# Editing a minibinder against a Deinococcus DUF559 domain-containing protein

The target was a DUF559 domain-containing protein from Deinococcus.

Target sequence: MPGLSQAIQHAEAQEDIGSVLAAQLDAAGLRYIREHRFLPPRKWRLDYFFPERQLAVELEGINHRKRDRYGRDLEKYNAAATAGLTLLRFTAVQVHDETALREIAAFLEVQL

Starting binder: MSKEEKKLLQLLAKKIVDNYIDYFEEYYDDFAESFKFLKEEIMEEFREYLEGFDLSEEEIEEIMKYARKLLEEIEEELKQ

Co-folded model of the target and the binder:
């Protein structure tokens, strides 16, 4: 069924998005920390953290278009900003078309 | 519905459940205590996600049935 194939493809793209970005960053020679806990004892994790410029990068998950009913993302992102981090957020499309890599490199002042 | 179709529907259910678990885990210090609330929230968001695809009602119900089974298994594991 076409709908089932589309749903599986969409879920698979979300599943591998972190590995795709990591490979792009590695090939570009950029250093990062995965799953960085920036405010212990809170369990909040940043998908990617670049210490040189205090850059946090978050990859939008499967439900990125839904409203955050409890303000979970807002609280985390405000805490990151208050801690002096710059936050960029990217979709799976932006990872796959290398928009994310280019914007990260630009912020880090690295020529690709 | 064929045996192969059921396996694909169950695979999809597992991928989506795992994604939602990964999303919510970091927001709760006591994830096990919060899980009974999260289970129902996940089921609601799951249905909304599936409605974005050209799936029959039978396909959606099979996926949802398996997703609830997975969430109940996770809940039992968290009690250990």

Every structure here was a computer model of the complex, and every binding outcome was predicted from those models rather than measured.

## Aromatic contacts and the end of helix 1

When we introduced Y23I, E44Y, F53M and E59A, what we saw was far looser predicted binding than for the starting design, our initial baseline. The variant could not be docked reliably. In the baseline binder, Tyr23 had hydrogen-bonded to target Asp73, Glu44 had paired with target Arg69, and Phe53 had rested against target Gln6, Ala7 and His10. Glu59 had only grazed the target. Isoleucine lacks a hydroxyl, tyrosine a charge and methionine a ring, so several losses could have contributed.

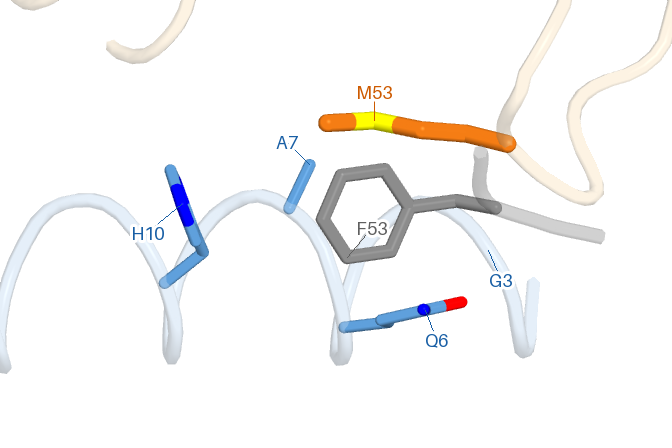
F53M beside target Gly3, Gln6, Ala7 and His10, with the old side chain gray, the new one orange and target residues blue. Only one of the repeated predictions is pictured each time, with dashes for its possible hydrogen bonds; the text follows the consensus of the predictions, so the two can differ.

Once F24W and E26K were introduced into the binder, predicted binding weakened. Binder Phe24 had leaned on target Arg72, whereas tryptophan found no lasting contact. Binder Glu26 had formed salt bridges with target Arg45 and Lys76, and lysine paired with target Asp47 instead. The binder's Tyr27 gained hydrogen bonds but slipped off target Trp44 and Arg72, so lost aromatic packing may have outweighed the new polar contacts.

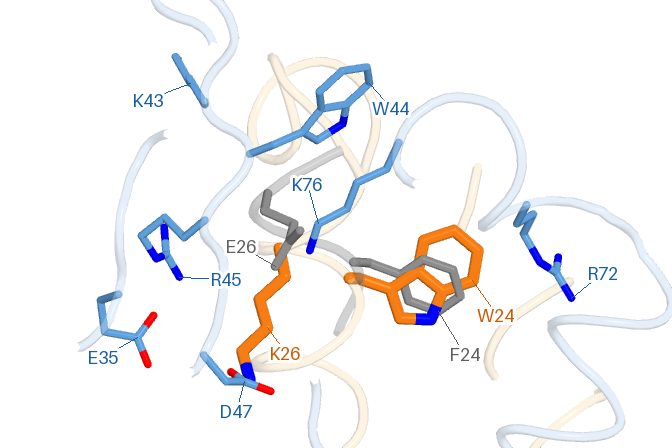
E26K and F24W with target Glu35, Lys43, Trp44, Arg45, Asp47, Arg72 and Lys76.

Had the binder taken on K15N, E26Q, Y27D and D54Y, the predicted result would have been a large loss of binding. No trustworthy complex emerged. The edits removed the charges that paired binder Lys15 with target Glu15 and binder Glu26 with target Arg45 and Lys76. They also removed the Tyr27 ring that lay against target Trp44, Arg72 and Lys76, while binder Asp54 had been peripheral. No single edit could be blamed.

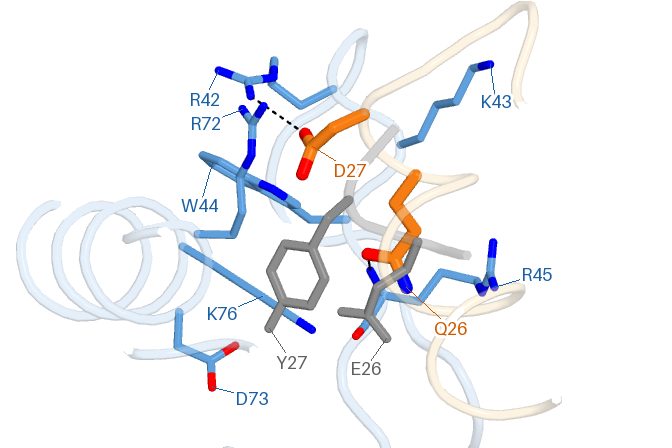
E26Q and Y27D among target residues including Trp44, Arg45, Asp73 and Lys76.

When we tried Y28R alone, we saw much looser predicted binding. Tyr28, in the loop after binder helix 1, had packed against and hydrogen-bonded to target Arg72, with its backbone bonded to target Lys43. The model could not place the variant with confidence. Adding a positive charge near these basic residues plausibly caused repulsion.

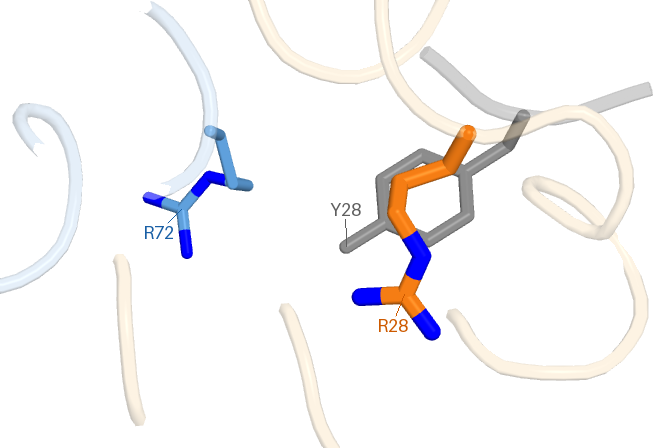
Y28R next to target Arg72.

With L12M, K15H, E26K and D29A introduced, predicted binding weakened sharply, and the binder's placement was again uncertain. In the baseline, binder Leu12 had nestled against Ala7 and Ile8 of the target's first helix, and binder Lys15 had paired with Glu15 further along it. Histidine is shorter and mostly neutral, making it a poor substitute for that lysine. Binder Glu26's contacts were also at stake, while Asp29 had only brushed target Lys43.

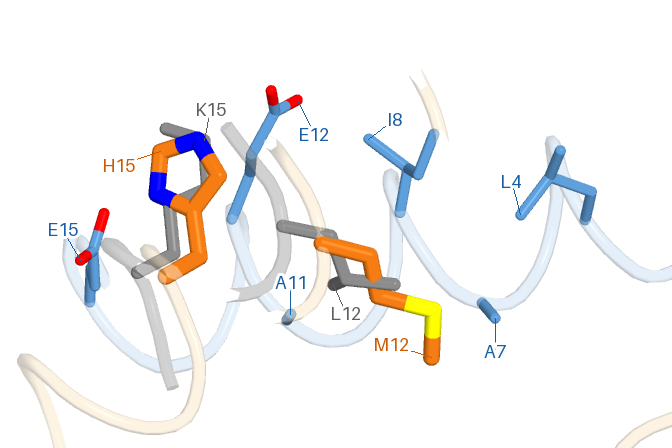
K15H and L12M facing target Leu4, Ala7, Ile8, Ala11, Glu12 and Glu15.

Had the binder acquired F24T, E25L, E26D and L55M, a loss of binding would have been expected. Binder Asp26 kept the salt bridge to target Arg45 but lost the one to Lys76, and it sat near the target's acidic Glu35, Asp47 and Glu58, probably at a cost. The binder's Thr24 gave up packing against target Arg72, and its Tyr23 lost target Asp73. Binder position 25 stayed marginal, and Met55 kept leucine's contacts with target Gly3 and Leu4.

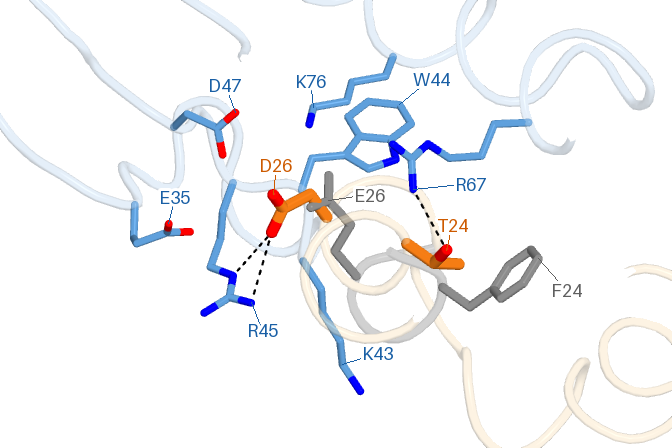
E26D and F24T with target residues including Glu35, Arg45, Asp47 and Arg67.

When we introduced Y20L, F24Y, E26K and Y27D, we saw tighter predicted binding, and this variant became the baseline. Binder Lys26 paired with target Asp47 and made a backbone-to-backbone hydrogen bond with target Arg45. Binder Asp27 paired with target Lys76, despite lying near the acidic Glu58 and Asp73, and binder Asp29 picked up target Arg42. The binder's Leu20 retained contact with target Ile62, while its Tyr24 only skimmed target Arg72.

E26K and Y27D had each appeared in losing variants, but never together. They may have complemented each other, with Asp27 taking over the Lys76 salt bridge that Glu26 gave up, although the accompanying edits left this unproven.

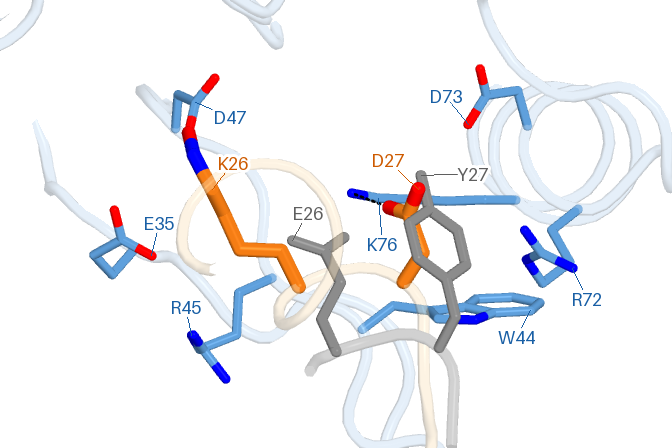
E26K and Y27D among target residues including Trp44, Arg45, Asp47 and Lys76.

## Helix 2 and the hydrophobic contacts

Once Y28D and E45D were introduced, predicted binding improved, and both were carried into the baseline. On binder helix 2, Glu45 had simply rested against target Asn63. The shorter aspartate added a hydrogen bond to it and a salt bridge to target Arg69. Binder Asp28 gave up tyrosine's hold on target Arg72 and merely brushed Lys43, while binder Lys26 rearranged its hydrogen bonding with target Arg45. Either edit could have driven the gain, but the ring at 28 was dispensable here, which fit the idea that charge had been the trouble with Y28R.

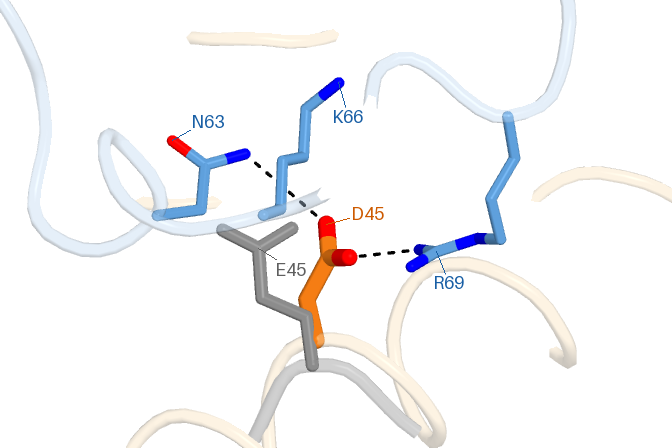
E45D with target Asn63, Lys66 and Arg69.

Had the binder taken on L8Q, the predicted result would have been essentially no change in binding. Binder Leu8 had by then been only lightly touching target Leu4 and Ile8, and glutamine settled against Ile8. This edge position apparently tolerated a polar side chain, but the baseline kept leucine.

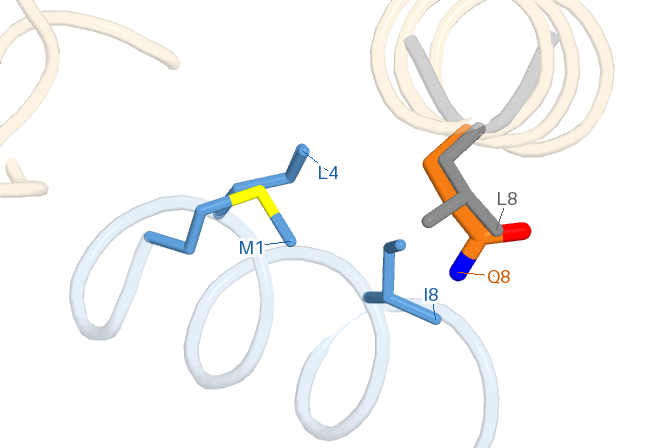
L8Q near target Met1, Leu4 and Ile8.

When we combined L9R, E44H, F53I and D54N, we saw looser predicted binding. Binder His44 kept a hydrogen bond to target Arg69 but lacked glutamate's salt bridge. Binder Ile53 touched target Gly3 and Ala7 but no longer covered Gln6 and His10 as phenylalanine had, and binder Ile16 lost target Ile62. These seemed the likelier costs, since binder Arg9 still lay against target Leu4 and position 54 had hardly been involved.

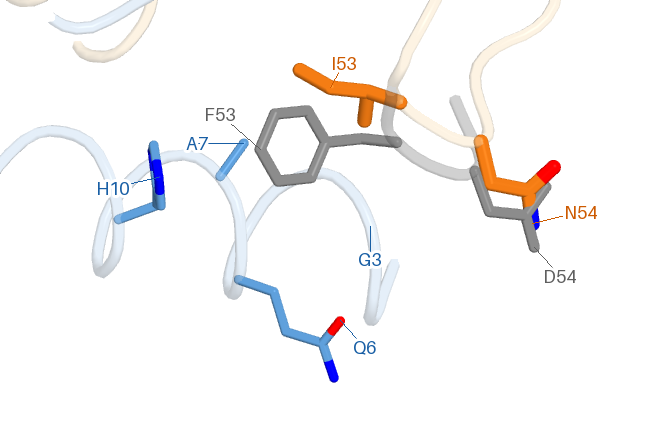
F53I and D54N beside target Gly3, Gln6, Ala7 and His10.

With L12I, D45S, F53N and D54E introduced, predicted binding became far weaker, and no dependable docking remained. Serine removed the charge that paired binder Asp45 with target Arg69, and asparagine replaced the ring at binder position 53 with a small polar group. Isoleucine's branching near the backbone may also have spoiled binder Leu12's fit against target Ala7 and Ile8. The conservative edit at peripheral position 54 was a less obvious suspect.

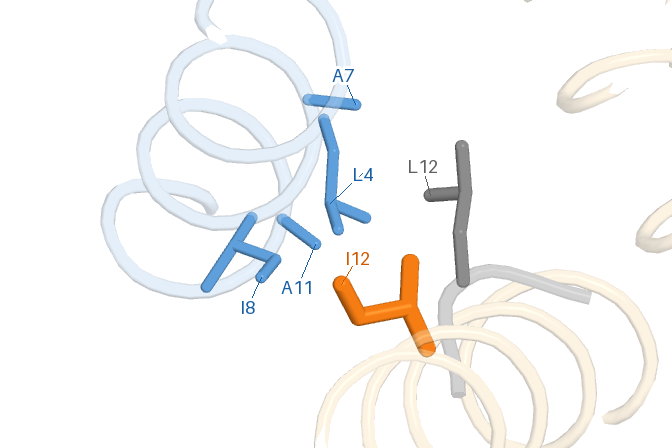
L12I facing target Leu4, Ala7, Ile8 and Ala11.

Had the binder taken on L12F, E44R, D45R and Y49W, the expected result would have been a severe loss of binding. The model found no convincing complex. Binder Glu44 and Asp45 had both paired with target Arg69, so arginines there probably turned attraction into repulsion. Binder Tyr49 had lain against target His10 and Ile62, hydrogen-bonding to His10 and the Ala11 backbone. Tryptophan lacks its hydroxyl and, like phenylalanine at 12, may have been too bulky.

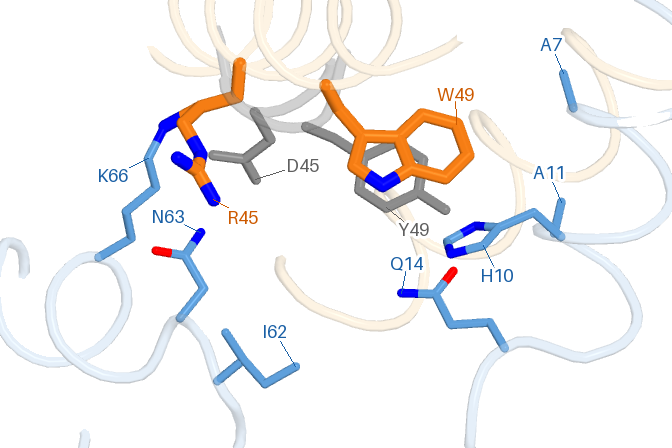
Y49W and D45R with target residues including His10, Ala11, Ile62 and Asn63.

## Polar side chains along helix 1

When we introduced N19Q, we saw tighter predicted binding, and this variant became the baseline. Binder Asn19 had touched target Ile62 and hydrogen-bonded to its backbone. Glutamine, one methylene longer, bonded to the backbone of target Ala11 instead and lay against both Glu15 and Ile62. The extra reach probably helped by spanning the target's first helix and its Ile62 loop.

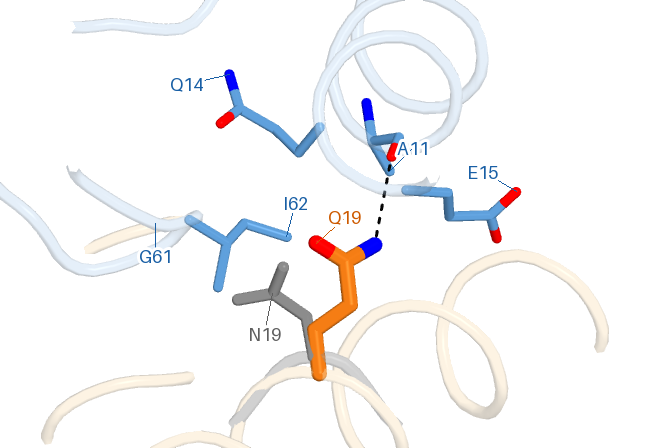
N19Q with target Ala11, Gln14, Glu15, Gly61 and Ile62.

Once E25D was introduced, predicted binding weakened. Binder Glu25 had made no persistent contact, whereas aspartate gained a salt bridge and a backbone hydrogen bond with target Lys43. However, neighboring binder Lys26 lost its hydrogen bond to the backbone of target Arg45. That bond may have been worth more than the new pairing, and aspartate also tends to suit helices less well than glutamate.

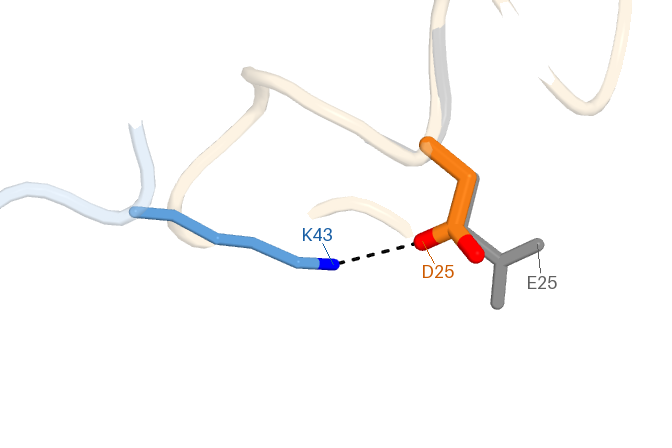
E25D next to target Lys43.

Had the binder taken on L8Q and Y23R, the predicted result would have been a loss of binding. Binder Gln8 touched target Ile8 as leucine had, and its earlier neutrality pointed to Y23R. Binder Tyr23 had rested on target Asn63 and Lys66 while hydrogen-bonding to Asp73; arginine bonded to the target Leu59 backbone instead. Binder Lys26 traded target Glu58 for Glu35 and lost its bond to the Arg45 backbone, and binder Asp45 lost its hydrogen bond to target Asn63. The tyrosine may thus have helped position its neighbors.

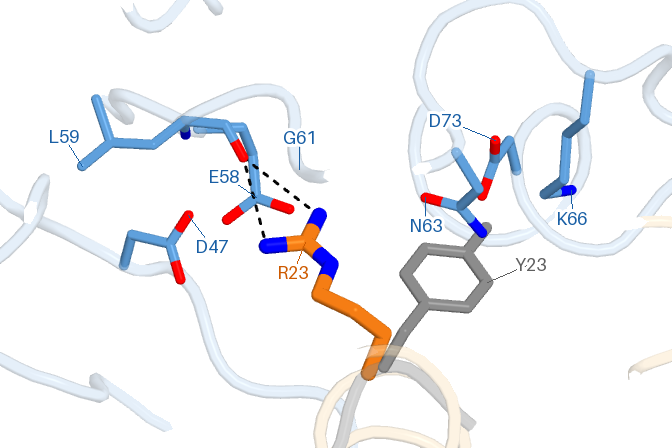
Y23R among target residues including Leu59, Asn63, Lys66 and Asp73.

When we introduced K26D and E48Y, we saw far looser predicted binding. Binder Lys26 had hydrogen-bonded with target Arg45 and formed salt bridges with Asp47 and Glu58. Aspartate lost these and sat near the like-charged target Glu35. Binder Tyr48 leaned on target Lys66 but could not reproduce glutamate's salt bridges to Arg67 and Arg69, and binder Asp45 let go of target Asn63. Both edits undid charge pairing, so they may have shared the blame.

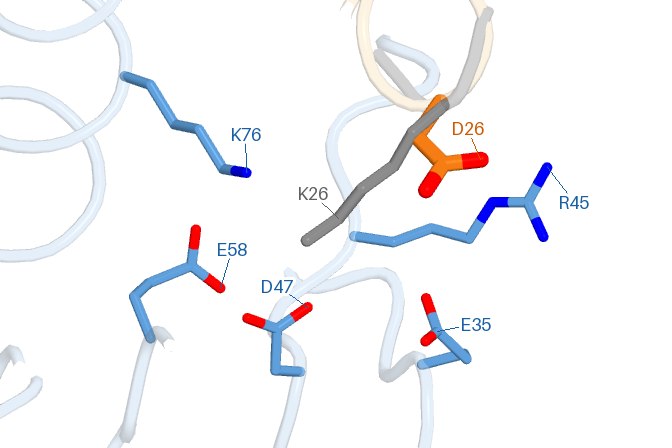
K26D with target Glu35, Arg45, Asp47, Glu58 and Lys76.

## The interface as a whole

The best design carried N19Q, Y20L, F24Y, E26K, Y27D, Y28D and E45D. It was predicted to bind far better than the starting design, with a confidently modeled interface.

Final binder: MSKEEKKLLQLLAKKIVDQLIDYYEKDDDDFAESFKFLKEEIMEDFREYLEGFDLSEEEIEEIMKYARKLLEEIEEELKQ

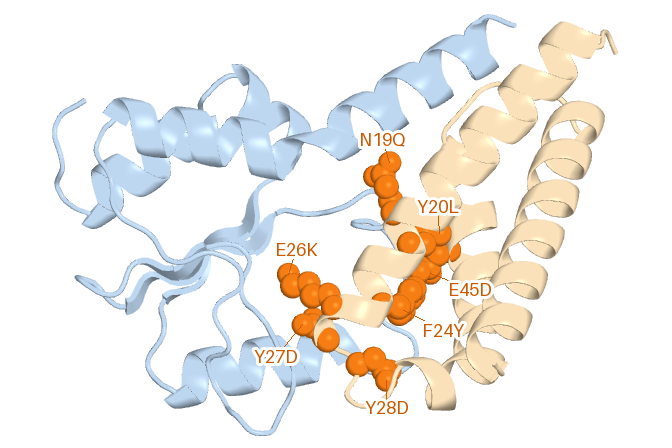
The final complex, with the target pale blue, the binder pale orange and side chains that differ from the start as orange spheres.

Along the target's first helix, the predictions favored keeping hydrophobic Leu9, Leu12, Phe53 and Leu55 in the binder, plus Lys15 to meet target Glu12 and Glu15. Around target Ile62, they favored binder Ile16, Leu20, the longer amide of Gln19 and the ring and hydroxyl of Tyr49. Binder Tyr23 supplied packing and a hydrogen bond to target Asp73. Many of these preferences rested on modeled contacts or combined edits rather than isolated tests.

Elsewhere, the predictions favored matching local charge: binder Lys26 toward target Asp47 and Glu58, Asp27 toward Lys76, and Asp29 toward Arg42. Helix 2 was best kept acidic at 41, 44, 45 and 48, facing target Arg67, Arg69 and Arg72. The changes to avoid, on these predictions, were arginine at binder positions 23, 28, 44 or 45, aspartate at 25 or 26, loss of the ring at 53, and new contacts gained at the expense of Lys26's hydrogen bond to the target Arg45 backbone.